# Substitutions in a minibinder against a GNAT family acetyltransferase

Target, a GNAT family acetyltransferase from Bacillota: MQSLETLTERDFDSVWEIMEESFPRDERRSREAQRKILDVSWYHLYGYRAHGELMAFLAVWEFDTFLFVEHFAVRKSCRNGGLGAVLLTQLTTQSRKPVILEVELPTGELEARRIAFYERNGFVMNPFEYMQPAMGEDRHAIPLRIMSYPKRLLADEFETMRDVLYCHVYRQK

Starting minibinder, 80 residues: QETFRELFKKYGSKFLLDFFKNSVIDYKDAGGEDPERFKFLLELFKDNGVDLEKLKDDFRKIFEDNGLDFEKFEEVMKKV

A model of the two together, with the target as the first chain:
């Protein structure tokens, strides 16, 4: 039986490898800054390991009223074979809090498929404009959208959630 | 955290088949070209006590309903 494995600092190199192949620079920190995030006690890395190799991970911030999935990636060689849905289902069925994530705007086929994937897994698109703040001095802010599980956020819930992310994840003032 | 085995025990084969159906849709949307991508999902099913052979006809129907060739997927099942 495979369950979500809690990852530690010794898994960082493997997590970074998947992160680097999966996210453009503006959607991830520098390697050094990302390693420091591991010291934050409400930041959790979970993963799926097969045959000794890390195949996928979830990077989750646990806040009082919601979970934020900052990064979720499956190793390129095994994407689109159900493994991502396994991890996501384990997270959403165990969570007693809403689960929040950012998606790229559906300007292309890949972005639209990612949204469709989340919708099949019980996430709902929110209608609010959202900017991911820059993830570091050499990064840019990018327009994204918020998807939430299991329900769409009310406007005041969205604003509260955004303020929490800006303050604690992206460290805006 | 609730494991996949616990979910399968709680909801039975209906849960597993619905889950697989959604995964096949994701696979189709990504091009549907390489059924080896299901290797780890099938291993997970088997490790959690699922008898893949008993579900073969259900898996075939799901593939065929999505316009996908089941023969190559069946070869992957045999390897697991």
């Amino acid at each position: 039986m495979q369950s979500l494995e809690t990852l530690t600092e010794r898994d960082f190199d493997s997590v970074w490898e998947i992160m680097e192949e999966s996210f453009p620079r503006d959607e991830r920190r520098s390697r050094e800054a990302q390693r420091k995030i591991l010291d934050v006690s409400w930041y959790h890395l979970y993963g799926y390991r097969a045959h000794g190799e890390l195949m996928a991970f979830l990077a989750v911030w646990e806040f009082d009223t919601f979970l934020f999935v900052e990064h979720f990636a499956v190793r390129k060689s095994c994407r689109n074979g159900g493994l991502g849905a396994v991890l996501l289902t384990q997270l959403t069925t165990q969570s007693r809090k809403p689960v929040i994530l950012e998606v790229e705007l559906p300007t292309g086929e890949l972005e639209a498929r990612r949204i469709a994937f989340y919708e099949r897994n019980g996430f709902v698109m929110n209608p609010f404009e959202y900017m991911q703040p820059a993830m570091g001095e050499d990064r840019h802010a990018i327009p994204l959208r918020i998807m939430s599980y299991p329900k769409r956020l009310l406007a005041d819930e969205f604003e509260t959630m955004r303020d929490v992310l800006y303050c604690h994840v992206y460290r805006q003032k | 955290q609730e494991t996949f085995r616990e979910l399968f025990k709680k909801y039975g084969s209906k849960f597993l088949l619905d889950f697989f159906k959604n995964s096949v849709i994701d696979y189709k949307d990504a091009g549907g070209e390489d059924p080896e991508r299901f290797k780890f999902l099938l291993e997970l099913f088997k490790d959690n006590g699922v008898d893949l052979e008993k579900l073969k006809d259900d898996f075939r129907k799901i593939f065929e309903d999505n316009g996908l060739d089941f023969e190559k997927f069946e070869e992957v099942m045999k390897k697991v």

The site centered on a target helix running from Leu83 to Gln94 and the preceding loop, Lys76 to Gly82. To one side lay the target's N-terminus and strand residues such as Tyr46, Tyr48 and Met55; to the other, its helical Arg113, Phe117 and Arg120. The structures were predictions, and every verdict on binding was computed from their interfaces rather than measured.

Substitutions always refer to the binder. Each design was built on and compared with the working design, meaning the best up to that point.

## Around the target's Asn80 and Gln94

F4L/A30M changed Phe4 in binder helix 1, which grazed target Val86 and Gln90, and Ala30 in helix 2, which lay against target Asn80. The pair greatly weakened predicted affinity. Leu4 packed on the same two residues and Met30 additionally reached target Leu110, so the contacts did not explain the loss.

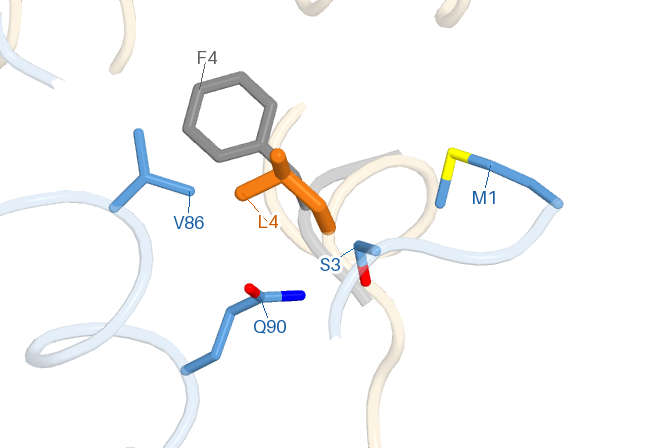
F4L near target Val86 and Gln90, with the old side chain gray, the new one orange and target residues blue. These views use one predicted model apiece and draw its polar contacts as dashes; some don't hold up in repeat predictions, and the text doesn't count them.

E2V replaced a glutamate in the binder's N-terminal loop that brushed target Gln90, Thr93 and Gln94. The modelled interface was about as stable as before, and the substitution was not kept. Val2 hydrogen-bonded to target Gln94 through its backbone, and binder Phe40 picked up target Leu83. The acidic side chain had apparently contributed little.

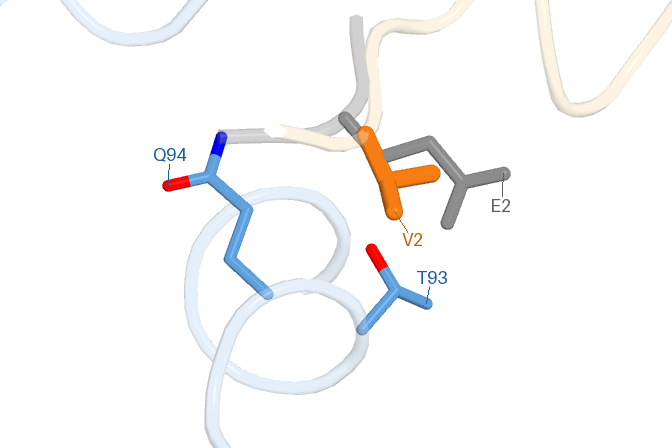
E2V beside target Thr93 and Gln94.

S23Y/R37M altered binder Ser23, lightly touching target Asn80, Gly82 and Ala85, and Arg37 in helix 3, which hydrogen-bonded to the backbone of target Lys76 and Arg79. In the predictions it fell far short of the working design. No reliable pose emerged. Methionine cannot reproduce arginine's side-chain hydrogen bonds, and tyrosine may have crowded the loop; either could have been responsible.

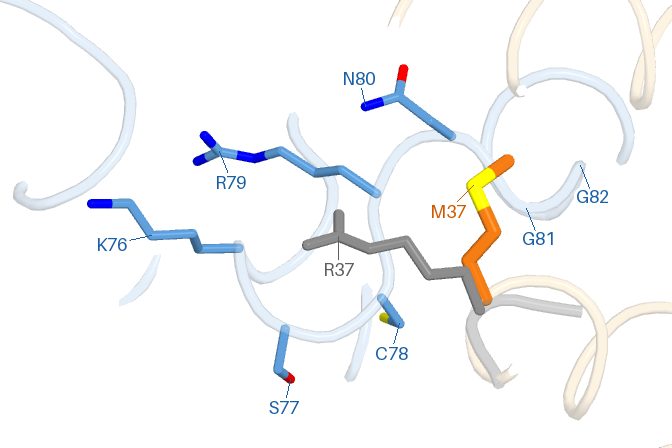
R37M, laid onto the earlier design's pose, by target Lys76 to Gly82.

D29W replaced a helix 2 aspartate that rested on target Arg113 and formed a salt bridge with target Arg120. The binder was predicted to be about as sticky as before, and Asp29 stayed. Trp29 hydrogen-bonded to target Glu109 and packed on Leu110 and Arg113, while binder Asp26 lost target Phe117. The indole's new contacts plausibly offset the missing salt bridge.

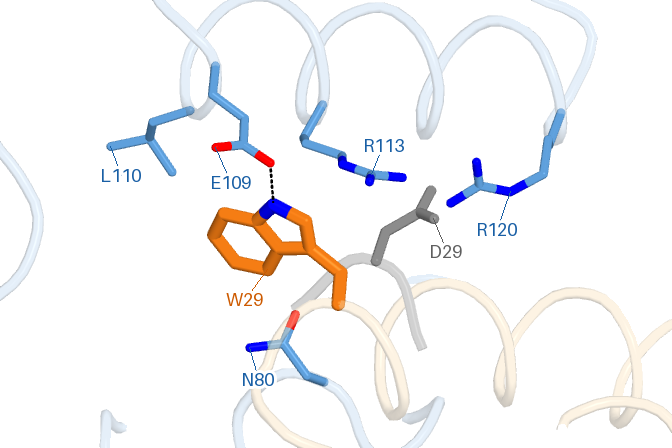
D29W among target Glu109, Leu110, Arg113 and Arg120.

E2K/F15W changed the loosely engaged binder Glu2 and helix 2 residue Phe15, which just reached target Thr89. The variant showed improved predicted binding and became the working design. Lys2 made a backbone hydrogen bond to target Gln94, and Trp15 still only skimmed Thr89. Val2 had made the same bond without benefit, so these contacts left the gain unexplained, and neither substitution could be credited alone.

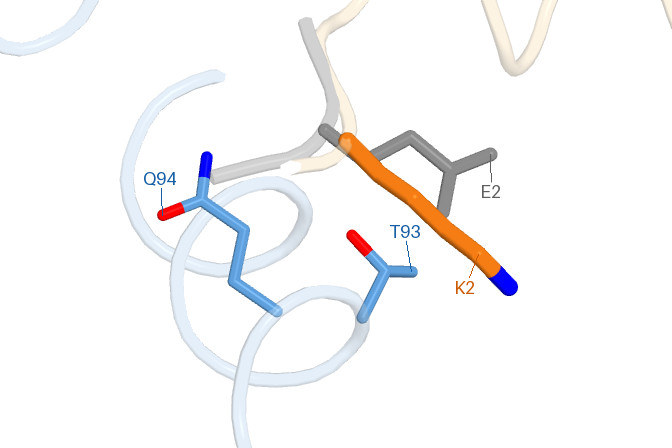
E2K beside target Thr93 and Gln94.

## Binder helices 2 and 3

L44Y enlarged a helix 3 leucine that was in light contact with target Gln2, Tyr48 and Val86. Predicted affinity stayed near that of the working design, which kept its leucine. Tyr44 packed on target Tyr48 and Val86 and hydrogen-bonded to Gln90. Meanwhile, binder Lys2 lost its bond to target Gln94 and binder Phe4 left target Val86, so gains and losses may have cancelled.

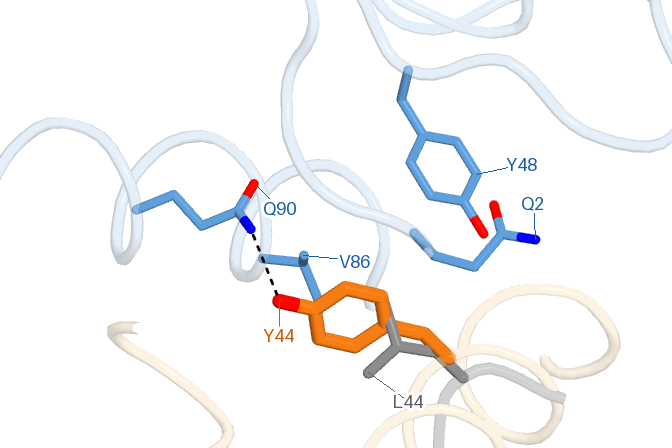
L44Y among target Gln2, Tyr48, Val86 and Gln90.

Y27S/F38S removed two binder rings: Tyr27, at the edge of target Asn80, and Phe38, resting on target Gly81. It sharply lowered predicted affinity, and the complex could not be modelled with confidence. Glycine leaves backbone exposed for a flat ring to cover, which serine cannot do. Losing two aromatics may also have loosened the binder's own fold.

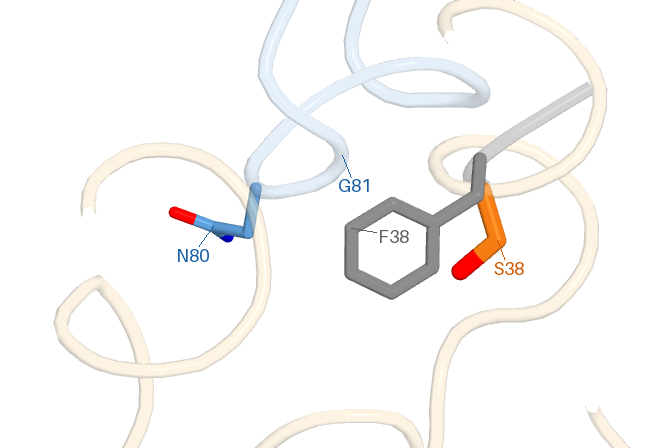
F38S, laid onto the earlier design's pose, near target Asn80 and Gly81.

D26S replaced the helix 2 aspartate that also formed a salt bridge with target Arg120. The modelled interface was far less stable. Ser26 still hydrogen-bonded to that arginine, but a short, neutral hydroxyl was evidently a poor substitute for a carboxylate. As a lone substitution, this pointed to the importance of the charge pair.

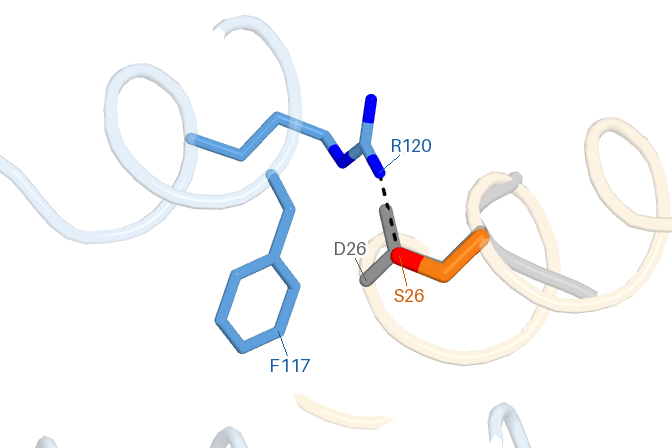
D26S near target Phe117 and Arg120.

I25L/D29N changed binder Ile25, which lay on target Arg120, and Asp29, which paired with that arginine and contacted target Arg113. The design ranked well below the working design in predicted binding. Leu25 kept its contact, whereas Asn29 retained only a backbone hydrogen bond to target Arg113. Unlike Trp29, asparagine gave up the salt bridge without adding packing, a plausible cost, although the leucine may have contributed.

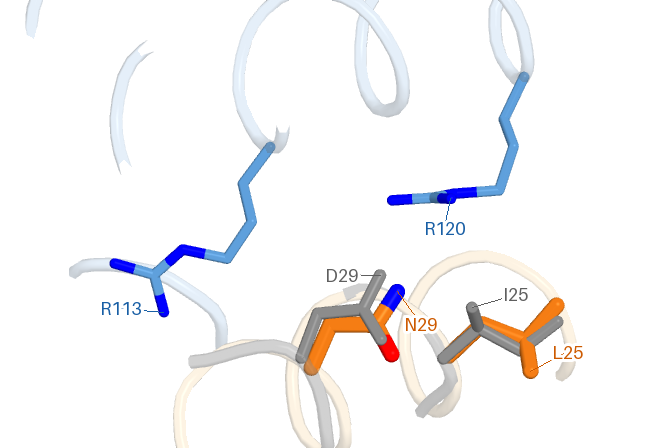
I25L/D29N beside target Arg113 and Arg120.

Q1S/L44Q shortened binder Gln1, which lay against target Gln94, and made Leu44 polar where it skimmed target Gln2, Tyr48 and Val86. The binder became less sticky in the model. Ser1 kept its contact, and Gln44 packed on target Met1 and Tyr48, hydrogen-bonding to the latter. Binder Phe40 lost target His51. Leucine and tyrosine had both reached target Val86 and glutamine did not, which may have mattered, though position 1 could share the blame.

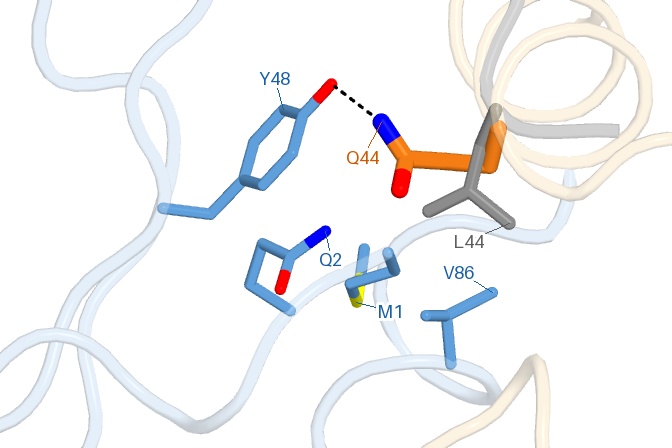
L44Q among target Met1, Gln2, Tyr48 and Val86.

F38Y added a hydroxyl to the binder ring covering target Gly81. The variant showed greatly reduced predicted binding. Tyr38 still sat on that glycine, so the contacts offered no explanation. One possibility was that the snug site had neither room nor a partner for the hydroxyl.

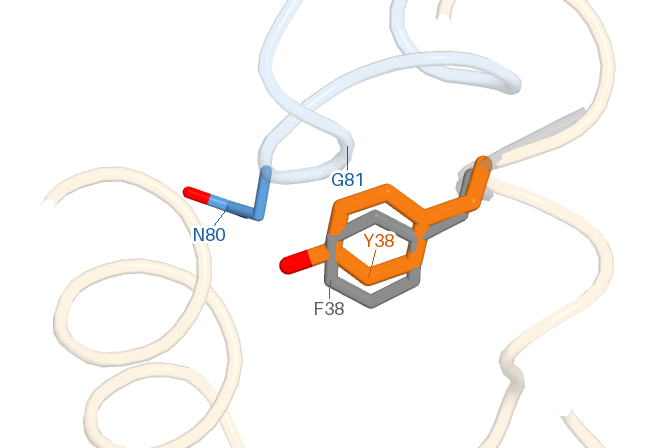
F38Y near target Asn80 and Gly81.

## Along the target's Leu83–Gln94 helix and its flanks

T3V/N22Q changed binder Thr3, then touching target Met1, and Asn22, which lay on target Arg120. Relative to the working design, predicted affinity dropped steeply. Gln22 stayed on the arginine, but Val3 now packed on target Thr93 and Gln94, and binder Lys2 lost its backbone hydrogen bond. The binder's N-terminal loop seemed to have shifted, though the longer amide at position 22 could also have been costly.

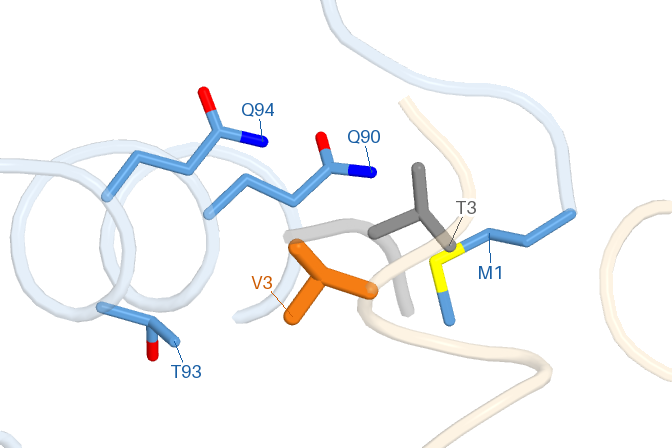
T3V with target Met1, Gln90, Thr93 and Gln94.

F19G stripped away the helix 2 side chain that covered target Ala85 and Val86. It weakened predicted affinity. Gly19 made no consistent contact with the target, probably leaving this nonpolar patch uncovered; glycine also tends to destabilize helices.

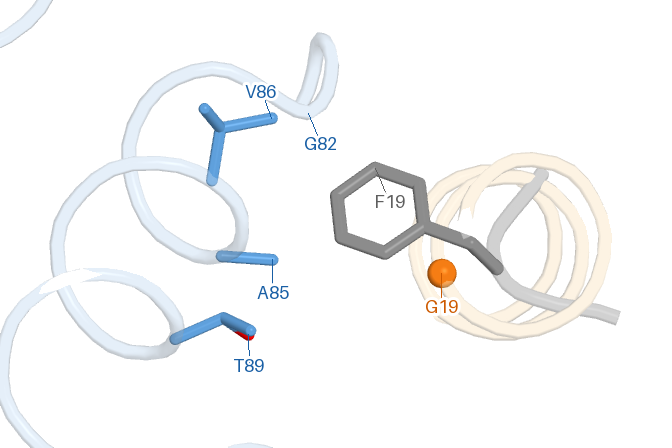
F19G opposite target Gly82, Ala85, Val86 and Thr89.

L7Y enlarged a helix 1 leucine that packed against target Thr93. The predicted interface was less stable. Tyr7 touched the same threonine and nothing new, so the contacts did not account for the decline, though the rigid ring may have fitted less well.

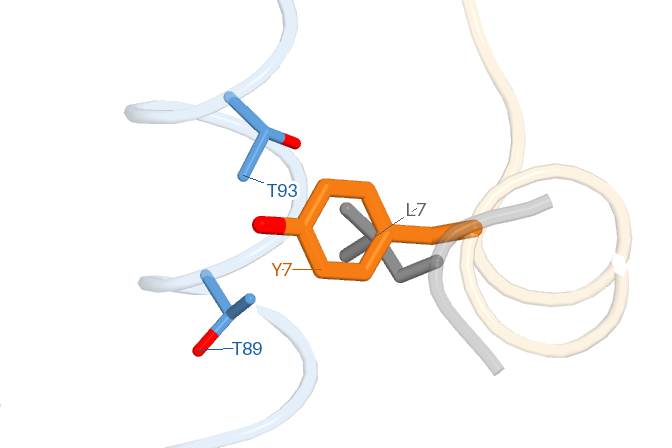
L7Y near target Thr89 and Thr93.

Q1M replaced the binder's first residue, whose only close partner was target Gln94. It outperformed the working design in predicted binding and took its place. The methionine kept that contact and reached target Leu4, Tyr46 and Leu91, a largely nonpolar pocket likely better suited to a flexible thioether than to an amide. Binder Lys2 gained a backbone hydrogen bond to target Gln90, binder Leu7 packed on that glutamine, and binder Tyr11 met target Thr93. Binder Phe40 lost its contact with target His51.

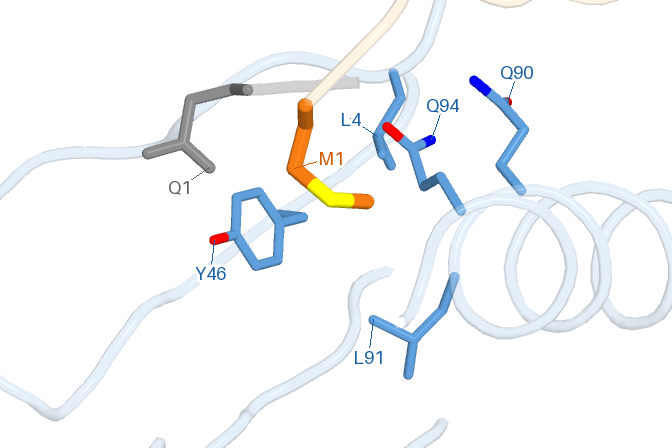
Q1M, with the old binder laid onto the new pose, among target Leu4, Tyr46, Gln90, Leu91 and Gln94.

F19I exchanged the binder ring, by now resting on target Val86 and Thr89, for a branched aliphatic side chain. This made the binder stickier in the model and was carried forward. Ile19 packed on target Ala85, Val86 and Thr89 together. Taken with the glycine result, this suggested that the position needed nonpolar bulk, with a compact shape fitting these small residues better than a ring.

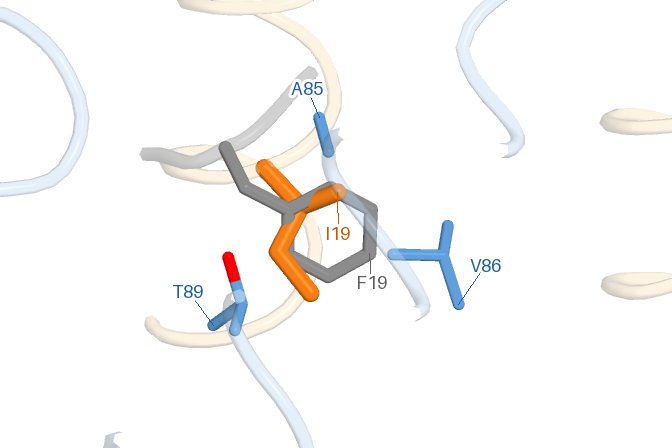
F19I against target Ala85, Val86 and Thr89.

R37F replaced the binder arginine that hydrogen-bonded to the backbone of target Arg79. The variant showed much poorer predicted binding. Phe37 packed on target Arg79 and Gly81, with a main-chain hydrogen bond to the latter; binder Phe40 and Leu44 gained contacts with target Asn80 and Gln2, respectively. However, binder Asn22 and Asp29 lost their polar bonds to target Arg120, and binder Asp26 left target Phe117. Arg37 may therefore have set the register of the whole binder, consistent with the earlier design containing R37M.

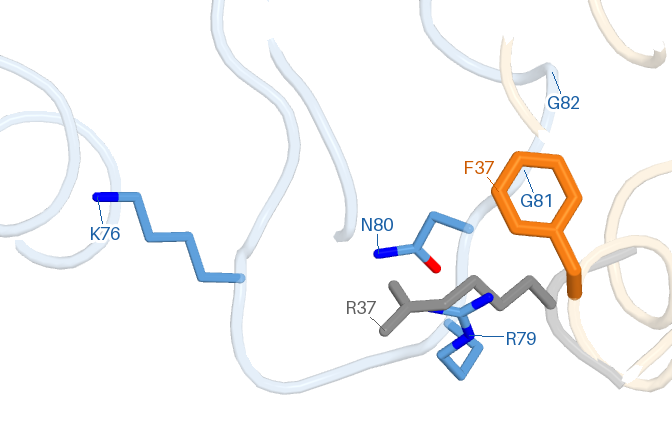
R37F by target Lys76, Arg79, Asn80, Gly81 and Gly82.

L7I/N48Q changed binder Leu7, packed on target Gln90, and Asn48 in helix 3, which grazed target Met1 and Ser3. Against the working design, it lowered predicted affinity. Ile7 kept its partner and Gln48 packed on target Ser3, while binder Arg37 and Leu41 gained target Asn80 and Gly81, respectively. These contacts explained neither the decline nor which substitution caused it.

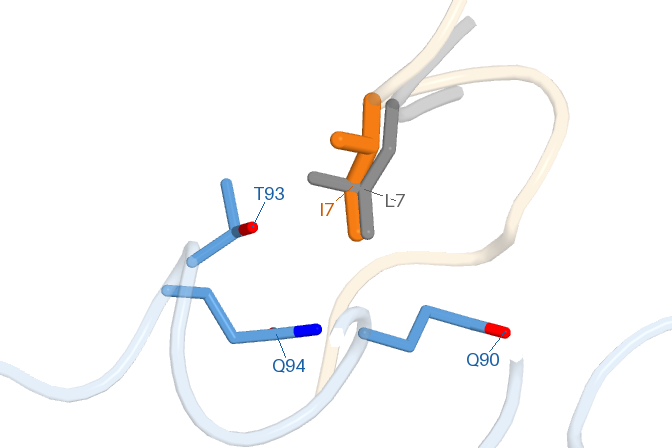
L7I near target Gln90, Thr93 and Gln94.

## The assembled interface

The best design carried Q1M/E2K/F15W/F19I. Its predicted binding was far better than that of the start, and its interface was modelled with confidence.

Final sequence: MKTFRELFKKYGSKWLLDIFKNSVIDYKDAGGEDPERFKFLLELFKDNGVDLEKLKDDFRKIFEDNGLDFEKFEEVMKKV

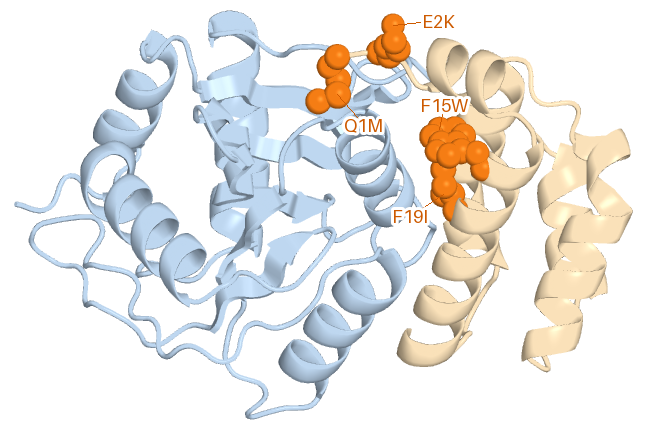
The final complex, with the target pale blue, the binder pale orange and side chains differing from the start as orange spheres.

Along the target's central helix, the predictions favored nonpolar side chains of the right shape: methionine at binder position 1 for the pocket of target Leu4, Tyr46 and Leu91, and isoleucine at 19 over target Ala85, Val86 and Thr89. Leucine remained the best option tried at 7. Binder Trp15 ultimately packed on target Thr89 and Thr93 and hydrogen-bonded to the latter, but was only introduced together with Lys2.

At the target's Lys76–Gly82 loop, they favored binder Arg37 to bond with the backbone and Phe38 to cover target Gly81. At target Arg120, they favored a carboxylate at binder position 26, with Asn22, Ile25 and Asp29 alongside. Binder Phe40, never varied, packed among target Ala50, His51, Met55, Cys78 and Leu83. Positions 2, 29 and 44 had some latitude, accepting valine, tryptophan and tyrosine, respectively.

The predictions argued against neutralizing binder Asp26, replacing Arg37 with a hydrophobic residue, putting tyrosine at 7 or 38, or emptying position 19. Extra contacts alone were a poor guide, particularly when they came at the expense of the polar bonds to the target's loop and Arg120.